Interviewer: The target is the bacterial reactive intermediate deaminase TdcF.

Target sequence: MAGDDAVAPGSSPGPVPVEVPSLAKPGGHYSHACTGGGWVFVSGQLPIAPDGTRRVDASFEDQAAQVLANVREALLAAGSGVDRLVQVRVYVDDIANWPAFDGLYRQWVGSSRPARAVIPTGPLHFGLKVEMEATALL

Starting minibinder sequence: SEEEARAFMSKVFNAAITAPANQSKELDKLRKKLFKFYAALGKNGGDGPFTEEELATAEKISELINQ

Predicted starting complex, target first:
């Protein structure tokens, strides 16, 4: 929607899907991230490598690291960053894995303290162990 | 200092998670070792102090990434 966007008075630009070329293509009918109203919404990221490999055989900590990397890449592609996070939601198939995730998460998030929920879900797609979605300011 | 070590370890972690896959087999091994360390640290609730082995692992990762 760049350029000549003299839209009708009172309207605003619609949601903008974000291309994230450093990640595997989305596995369904969605975007890795979408912007609107000064916000970035990052779709739930699974431990899927940039080449599309579903890292189901990797250790939990390797899966967690992949999820954190993927969320960071989506934020950067949208023009945002981890320091702009407002909220994260972390989905784990087994709550016993949360302390291990938190150890990596603390290094990833640094001094930022976004709102956070951790949800035990039962099985995630493909048998993967962790998923994370995020909301940030542009 | 411990503050300097913590900042260094966090910087290396963030570089490690963004480094390309298959950059080298040595980097892949060291990254997995670092991730296990932080997972264990989270289970124990601590932020350090870091052992000599942990610091050496991070230093080697930093060297490999910056080649």
């Amino acid at each position: 929607m760049a350029g000549d966007d003299a839209v009708a008075p009172g309207s605003s630009p619609g949601p903008v899907p974000v291309e994230v070329p450093s990640l595997a293509k989305p596995g369904g009918h969605y975007s890795h991230a979408c912007t609107g109203g000064g916000w970035v919404f990052v779709s739930g990221q699974l431990p899927i490598a940039p080449d599309g490999t579903r890292r189901v055989d990797a250790s939990f900590e390797d899966q967690a690291a992949q999820v954190l990397a993927n969320v960071r890449e989506a934020l950067l592609a949208a023009g945002s960053g981890v320091d702009r996070l407002v909220q994260v939601r972390v989905y784990v198939d087994d709550i016993a894995n949360w302390p291990a995730f938190d150890g990596l998460y603390r290094q990833w998030v640094g001094s930022s303290r976004p709102a956070r929920a951790v949800i035990p879900t039962g099985p995630l797609h493909f048998g993967l162990k962790v998923e994370m979605e995020a909301t940030a300011l542009l | 200092s411990e503050e300097e070590a913590r900042a260094f370890m966090s910087k290396v972690f963030n570089a490690a998670i963004t480094a390309p896959a298959n950059q080298s087999k040595e980097l892949d091994k060291l990254r997995k070792k670092l991730f296990k360390f932080y997972a264990a640290l989270g289970k124990n609730g601590g932020d350090g102090p870091f052992t000599e082995e942990e610091l050496a692992t991070a230093e080697k990762i930093s060297e490999l990434i910056n080649q």

All structures and outcomes discussed here come from computation, and none has been measured in an experiment.

In the first trial, the binder takes Gly42 to Met in helix 2 and Asp47 to Gln in the following loop. What happens?

Designer: The result is a far poorer predicted binder. Gly42 lies just within reach of the target's Pro99 and Gly103, and Asp47 forms a salt bridge with its Arg106. The variant cannot be placed reliably on the target. Methionine may crowd a tight spot, and glutamine removes a paired charge, but the effects can't be separated.

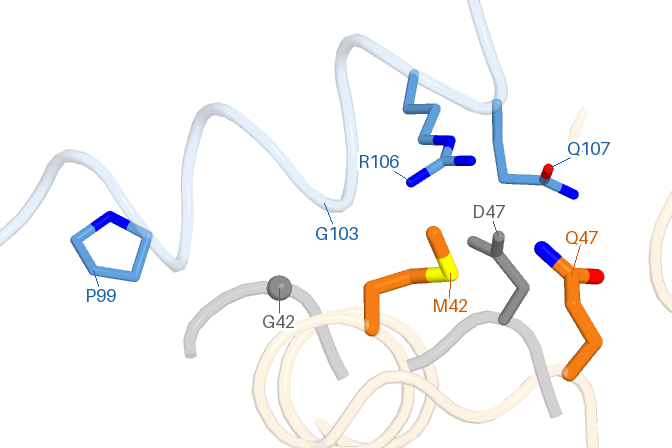
Gly42 to Met and Asp47 to Gln, with old side chains in gray, new ones in orange, and target Pro99, Gly103, Arg106 and Gln107 in blue. Each close-up shows one of several predicted models, with close polar atoms joined by dashes; a bond that most other predictions lack is treated as absent in the text.

Interviewer: What about Asn14 to Arg in helix 1, with Ala39 to His in helix 2?

Designer: That pair is predicted to destabilize the complex severely. Asn14 originally hydrogen-bonds to the backbone of target Gln107, while Ala39 rests against target Ala100. Both replacements are larger and may not fit, though there is no dependable model of the bound variant to show it.

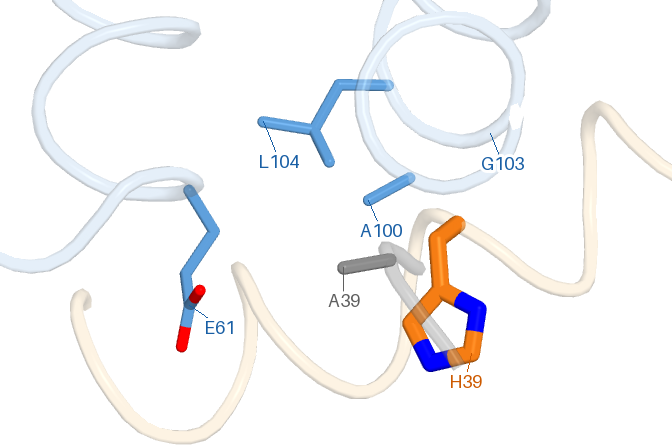
Ala39 to His, laid onto the earlier design's pose, near target Glu61, Ala100, Gly103 and Leu104.

Interviewer: And Asn14 to Tyr, with Phe35 to Asn in helix 2?

Designer: These are predicted to be very damaging, and the binding arrangement becomes uncertain. Phe35 covers the target's Glu61, Ala65 and Leu104, which a small, polar asparagine probably can't do. Replacing Asn14 could also be responsible. The starting sequence remains the working design.

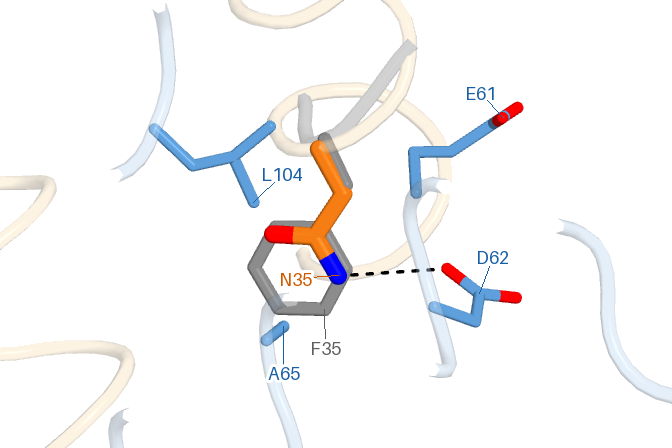
Phe35 to Asn beside target Glu61, Asp62, Ala65 and Leu104.

Interviewer: How does Phe35 to Tyr fare alone?

Designer: It gives a better predicted binder, which becomes the working design. The ring still meets the target's Ala65 and Leu104, and now touches Asp62 in place of Glu61. Binder Ala39 picks up contact with Glu61 as Lys36 loses it. Tyrosine plausibly suits a hydrophobic patch with an acidic rim, since it keeps the ring and adds a polar tip.

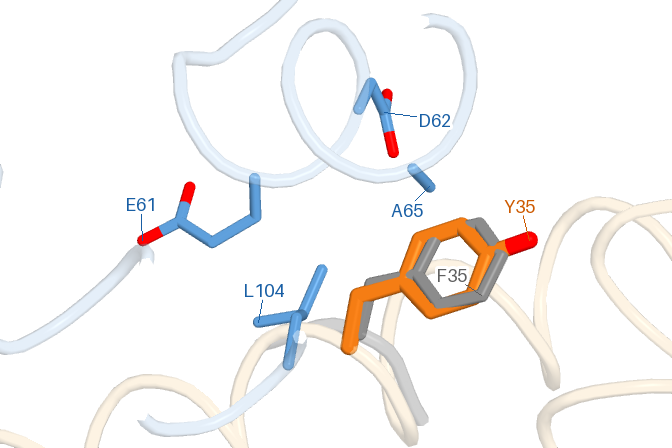
Phe35 to Tyr with target Glu61, Asp62, Ala65 and Leu104.

Interviewer: From there, what does Tyr35 to Arg do?

Designer: It is predicted to destabilize the complex greatly. Tyrosine's packing gives way to a model with no trustworthy placement. A positive charge might seem suited to the target's Glu61 and Asp62, but the ring over Ala65 and Leu104 appears to matter more.

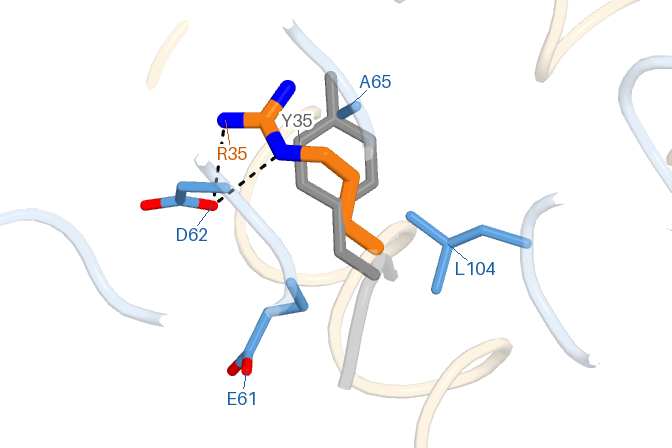
Tyr35 to Arg near target Glu61, Asp62, Ala65 and Leu104.

Interviewer: Suppose the mutations are Tyr35 to Lys and Asp47 to Glu.

Designer: Then we have a much poorer predicted binder, with no clear way of docking. Glutamate keeps the loop's negative charge at greater reach, while lysine gives up the aromatic packing. Given the arginine result, I suspect the lost ring, although this trial doesn't isolate it.

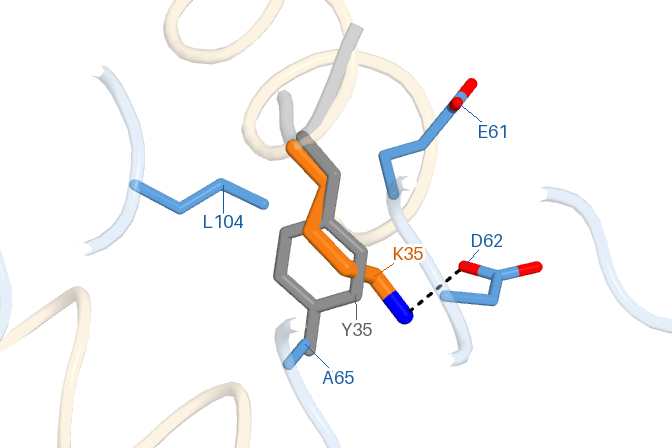
Tyr35 to Lys alongside target Glu61, Asp62, Ala65 and Leu104.

Interviewer: Over in helix 1, what about Ser10 to Leu?

Designer: It is predicted to be highly damaging. Ser10 hydrogen-bonds to the backbone of target Gln107. Leucine's side chain can't make that bond and needs more room, either of which might explain why the variant finds no convincing position.

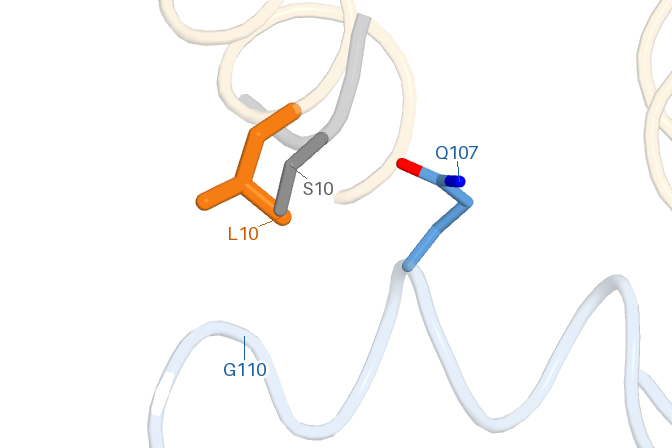
Ser10 to Leu near target Gln107 and Gly110.

Interviewer: What comes of Ala39 to Ser?

Designer: That mutation is predicted to be tolerated, with no real gain, so alanine stays. Serine keeps the contacts with target Glu61 and Ala100 and adds a hydrogen bond to Glu61, while binder Lys32 loses its packing against target Asp62. The new bond may only repay the cost of taking polar groups out of water.

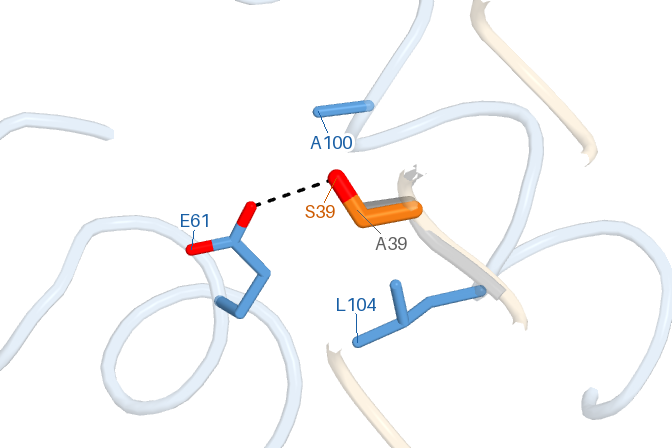
Ala39 to Ser with target Glu61, Ala100 and Leu104.

Interviewer: And Ala39 to Tyr?

Designer: This variant is a far poorer predicted binder, and its placement is unresolved. Alanine and serine both fit against the target's Glu61 and Ala100, so the space is probably too small for a ring.

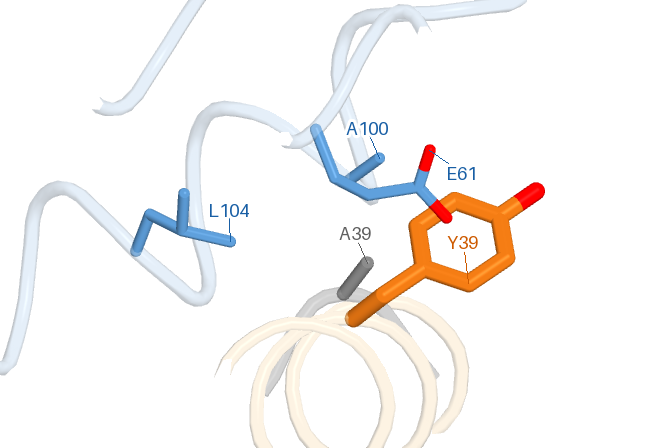
Ala39 to Tyr beside target Glu61, Ala100 and Leu104.

Interviewer: How about Ser10 to Asn, together with Tyr38 to Gln in helix 2?

Designer: They are predicted to destabilize the complex strongly, leaving no reliable bound structure. Tyr38 lies against the target's Leu104 and Gln107, and glutamine offers less nonpolar surface. Asparagine may also miss the geometry of serine's hydrogen bond. Either could be the cause.

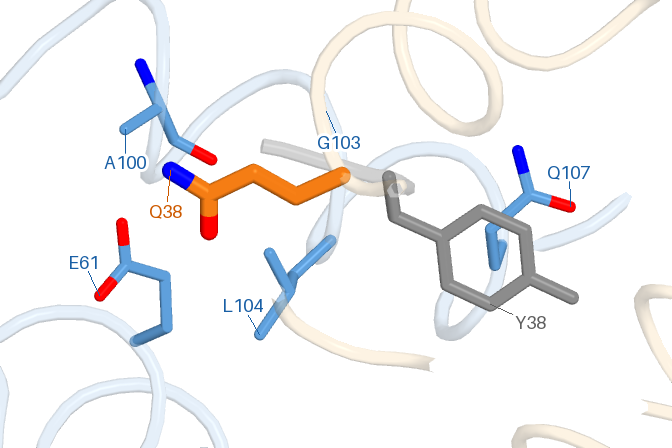
Tyr38 to Gln, laid onto the earlier design's pose, with target residues including Gly103, Leu104 and Gln107.

Interviewer: What does Asn14 to Trp do by itself?

Designer: It is predicted to be severely damaging. Tryptophan reaches the target's Arg72, Val82 and Trp108, but gives up the hydrogen bond to the Gln107 backbone. Binder Ser10 loses its bond to that backbone too, and Phe13 comes away from target Leu68. The new packing apparently can't make up for those losses.

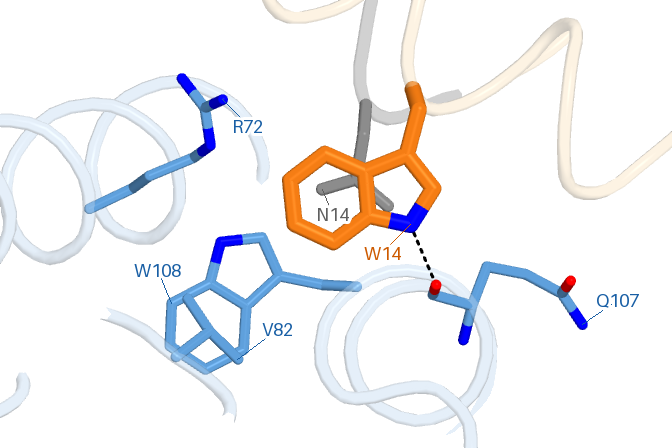
Asn14 to Trp among target Arg72, Val82, Gln107 and Trp108.

Interviewer: Take Lys32 to Asn in helix 2, with Gly45 to Trp in the loop.

Designer: That makes a much poorer predicted binder, whose position on the target is uncertain. Lys32 touches target Asp62, and asparagine is shorter and uncharged. Gly45 has no lasting target contact, but glycine permits backbone shapes that tryptophan resists, so the loop could be the problem as well.

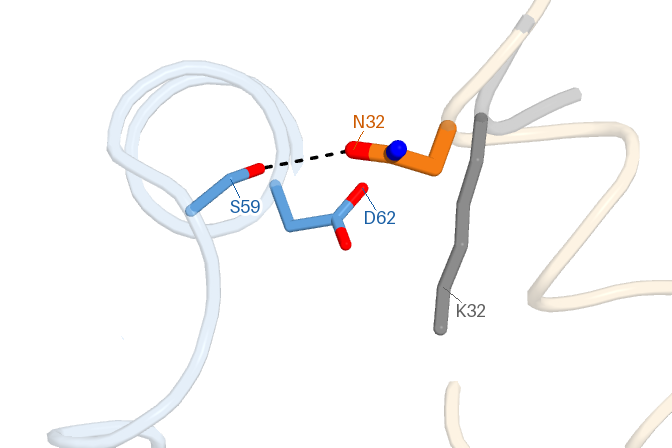
Lys32 to Asn near target Ser59 and Asp62.

Interviewer: What about Ile17 to Ala in helix 1?

Designer: The mutation is predicted to destabilize the complex markedly. Isoleucine sits against the target's Ala65, Leu68 and Ala69, whereas alanine only grazes the two alanines. Binder Asn14 also loses its bond to the backbone of target Gln107. Hydrophobic bulk here seems to help seat the helix.

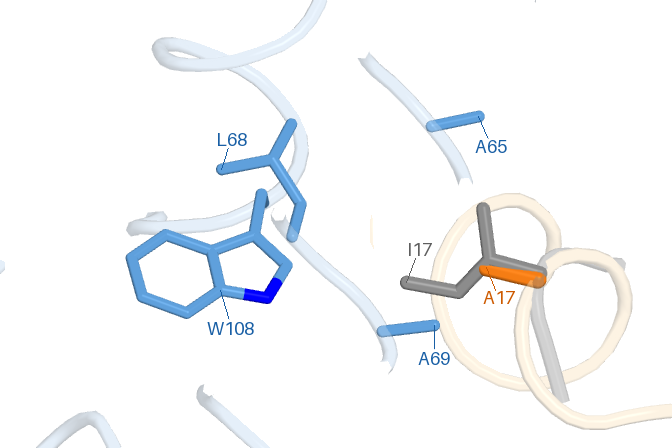
Ile17 to Ala with target Ala65, Leu68, Ala69 and Trp108.

Interviewer: And Lys11 to Ala in helix 1, with Ala21 to Glu in the loop after it?

Designer: Together they are predicted to be advantageous, and both enter the working design. Neither original residue holds a contact with the target, nor does Ala11, but Glu21 forms a salt bridge with target Arg55. Binder Lys32 and Tyr35 stop packing against target Asp62. The new charge pair is a plausible reason for the gain, though neither mutation is tested alone.

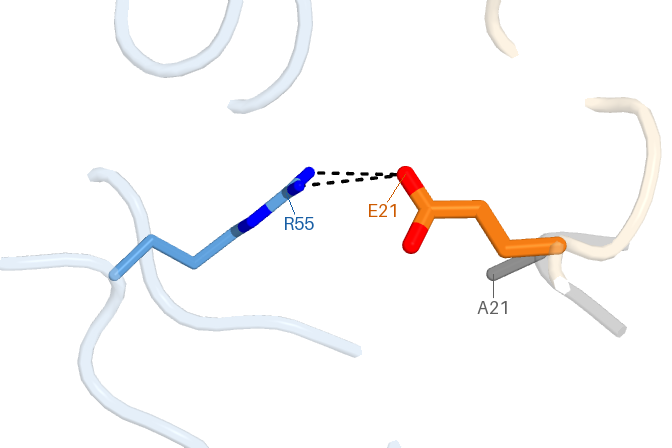
Ala21 to Glu beside target Arg55.

Interviewer: What happens with Tyr38 to Leu?

Designer: It is predicted to stabilize the complex, and it is carried forward. Leucine keeps the contacts with target Leu104 and Gln107. In addition, binder Met9 now meets Gln107, and Asn14 gains a hydrogen bond to the backbone of target Trp108. A more compact hydrophobic side chain may let helix 1 settle closer.

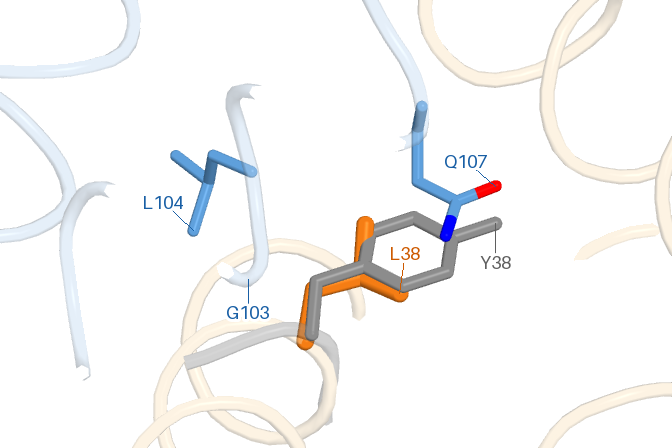
Tyr38 to Leu with target Gly103, Leu104 and Gln107.

Interviewer: How do Asn14 to Asp and Glu21 to Thr fare?

Designer: They give a poorer predicted binder and aren't kept. Asp14 forms a salt bridge with target Arg72 in place of asparagine's bonds to the Gln107 and Trp108 backbone. Thr21 loses the link to target Arg55, while binder Ser10 gains a hydrogen bond to Gln107. Aspartate can't donate a hydrogen bond as asparagine does, which may matter, but so may the missing Glu21.

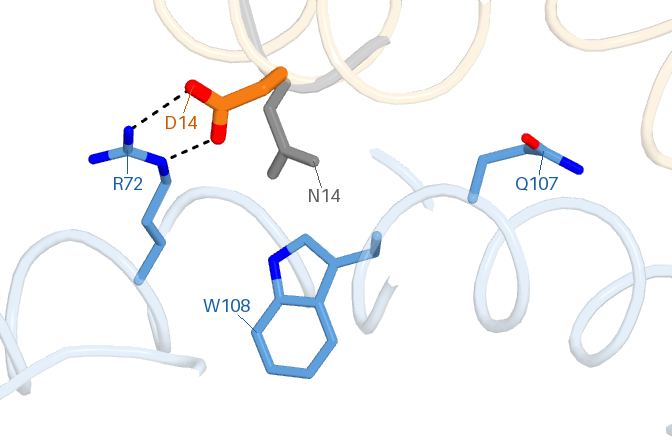
Asn14 to Asp near target Arg72, Gln107 and Trp108.

Interviewer: What about Leu38 to Asn, with Phe50 to Leu in the loop after helix 2?

Designer: The combination is predicted to be very damaging. Asn38 still touches the target's Leu104 and Gln107, even hydrogen-bonding to the latter, while Leu50 loses phenylalanine's faint contact with Gln107. Binder Met9 and Ser10 no longer pack against that residue, and Asn14 loses its bond to its backbone. Either mutation may be unsettling helix 1 indirectly.

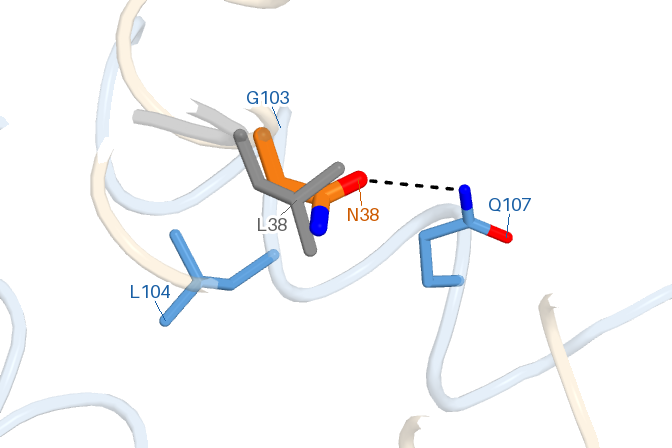
Leu38 to Asn beside target Gly103, Leu104 and Gln107.

Interviewer: In the binder's helix 3, what does Ser62 to Val do?

Designer: It is predicted to be neutral, so serine stays. Neither side chain makes a lasting contact with the target, which fits the lack of change.

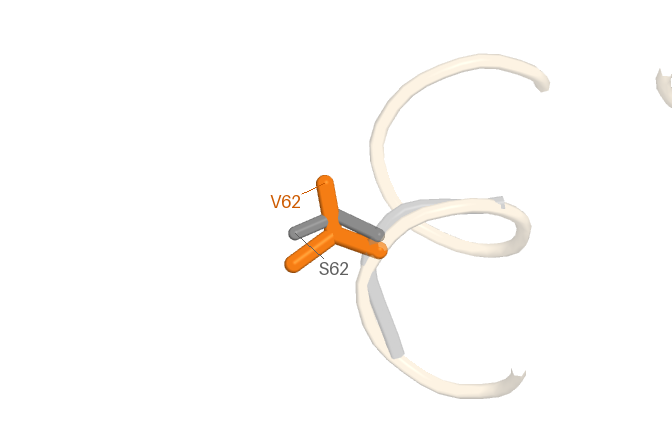
Ser62 to Val, with no target residue close enough to be drawn.

Interviewer: And Lys36 to Arg in helix 2?

Designer: The variant is about as good a predicted binder as the working design, which is unchanged. Lysine only brushes target Glu61, and arginine rests against it more fully, but the charge is the same and the added contact seems to count for little.

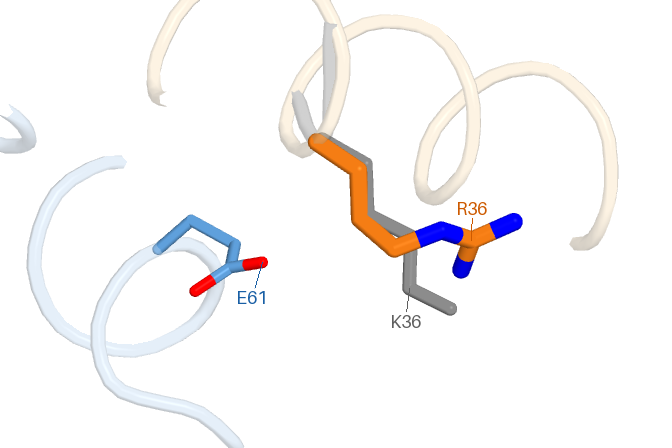
Lys36 to Arg near target Glu61.

Interviewer: Which design comes out best overall?

Designer: The one carrying Lys11 to Ala, Ala21 to Glu, Phe35 to Tyr and Tyr38 to Leu. It is a far better predicted binder than the start, and its interface is modelled with confidence.

Final sequence: SEEEARAFMSAVFNAAITAPENQSKELDKLRKKLYKFLAALGKNGGDGPFTEEELATAEKISELINQ

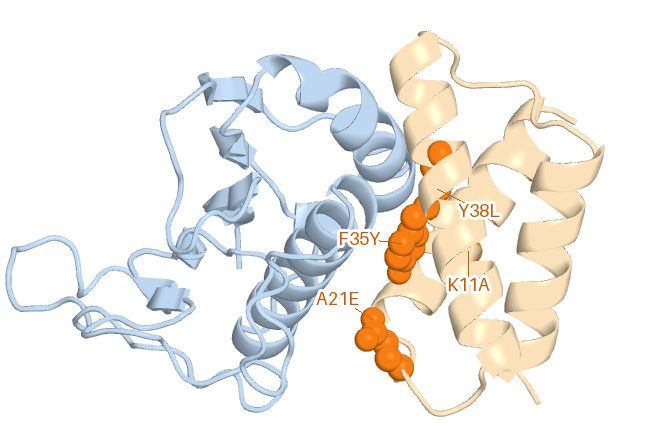
The whole final complex, with the target in pale blue, the binder in pale orange, and side chains that differ from the start as orange spheres.

Interviewer: So what does this target want from a binder?

Designer: The predictions favor hydrophobic cover for its helices. Binder Phe13 and Ile17 together span the target's Leu68, Ala69, Leu104 and Trp108. Position 35 does best with an aromatic ring, tyrosine ahead of phenylalanine, position 38 with leucine, and position 39 with something as small as alanine or serine.

They also favor compact hydrogen-bond donors, with Ser10 and Asn14 reaching the target backbone at Gln107, and Asn14 also at Trp108. Around this core, binder Glu21 pairs with target Arg55, and in the final model Lys32 pairs with target Asp62, despite lying near the like charge of Arg55. Binder Lys43 rests on target Pro99 and Ala100, and the Gly46 backbone bonds to target Arg106.

The predictions argue against bulk at positions 10, 14 and 39, trimming Ile17, and trading the ring at 35 for a positive charge. They give little reason to pursue an extra contact at the expense of the core packing or the hydrogen bonds to the target's backbone.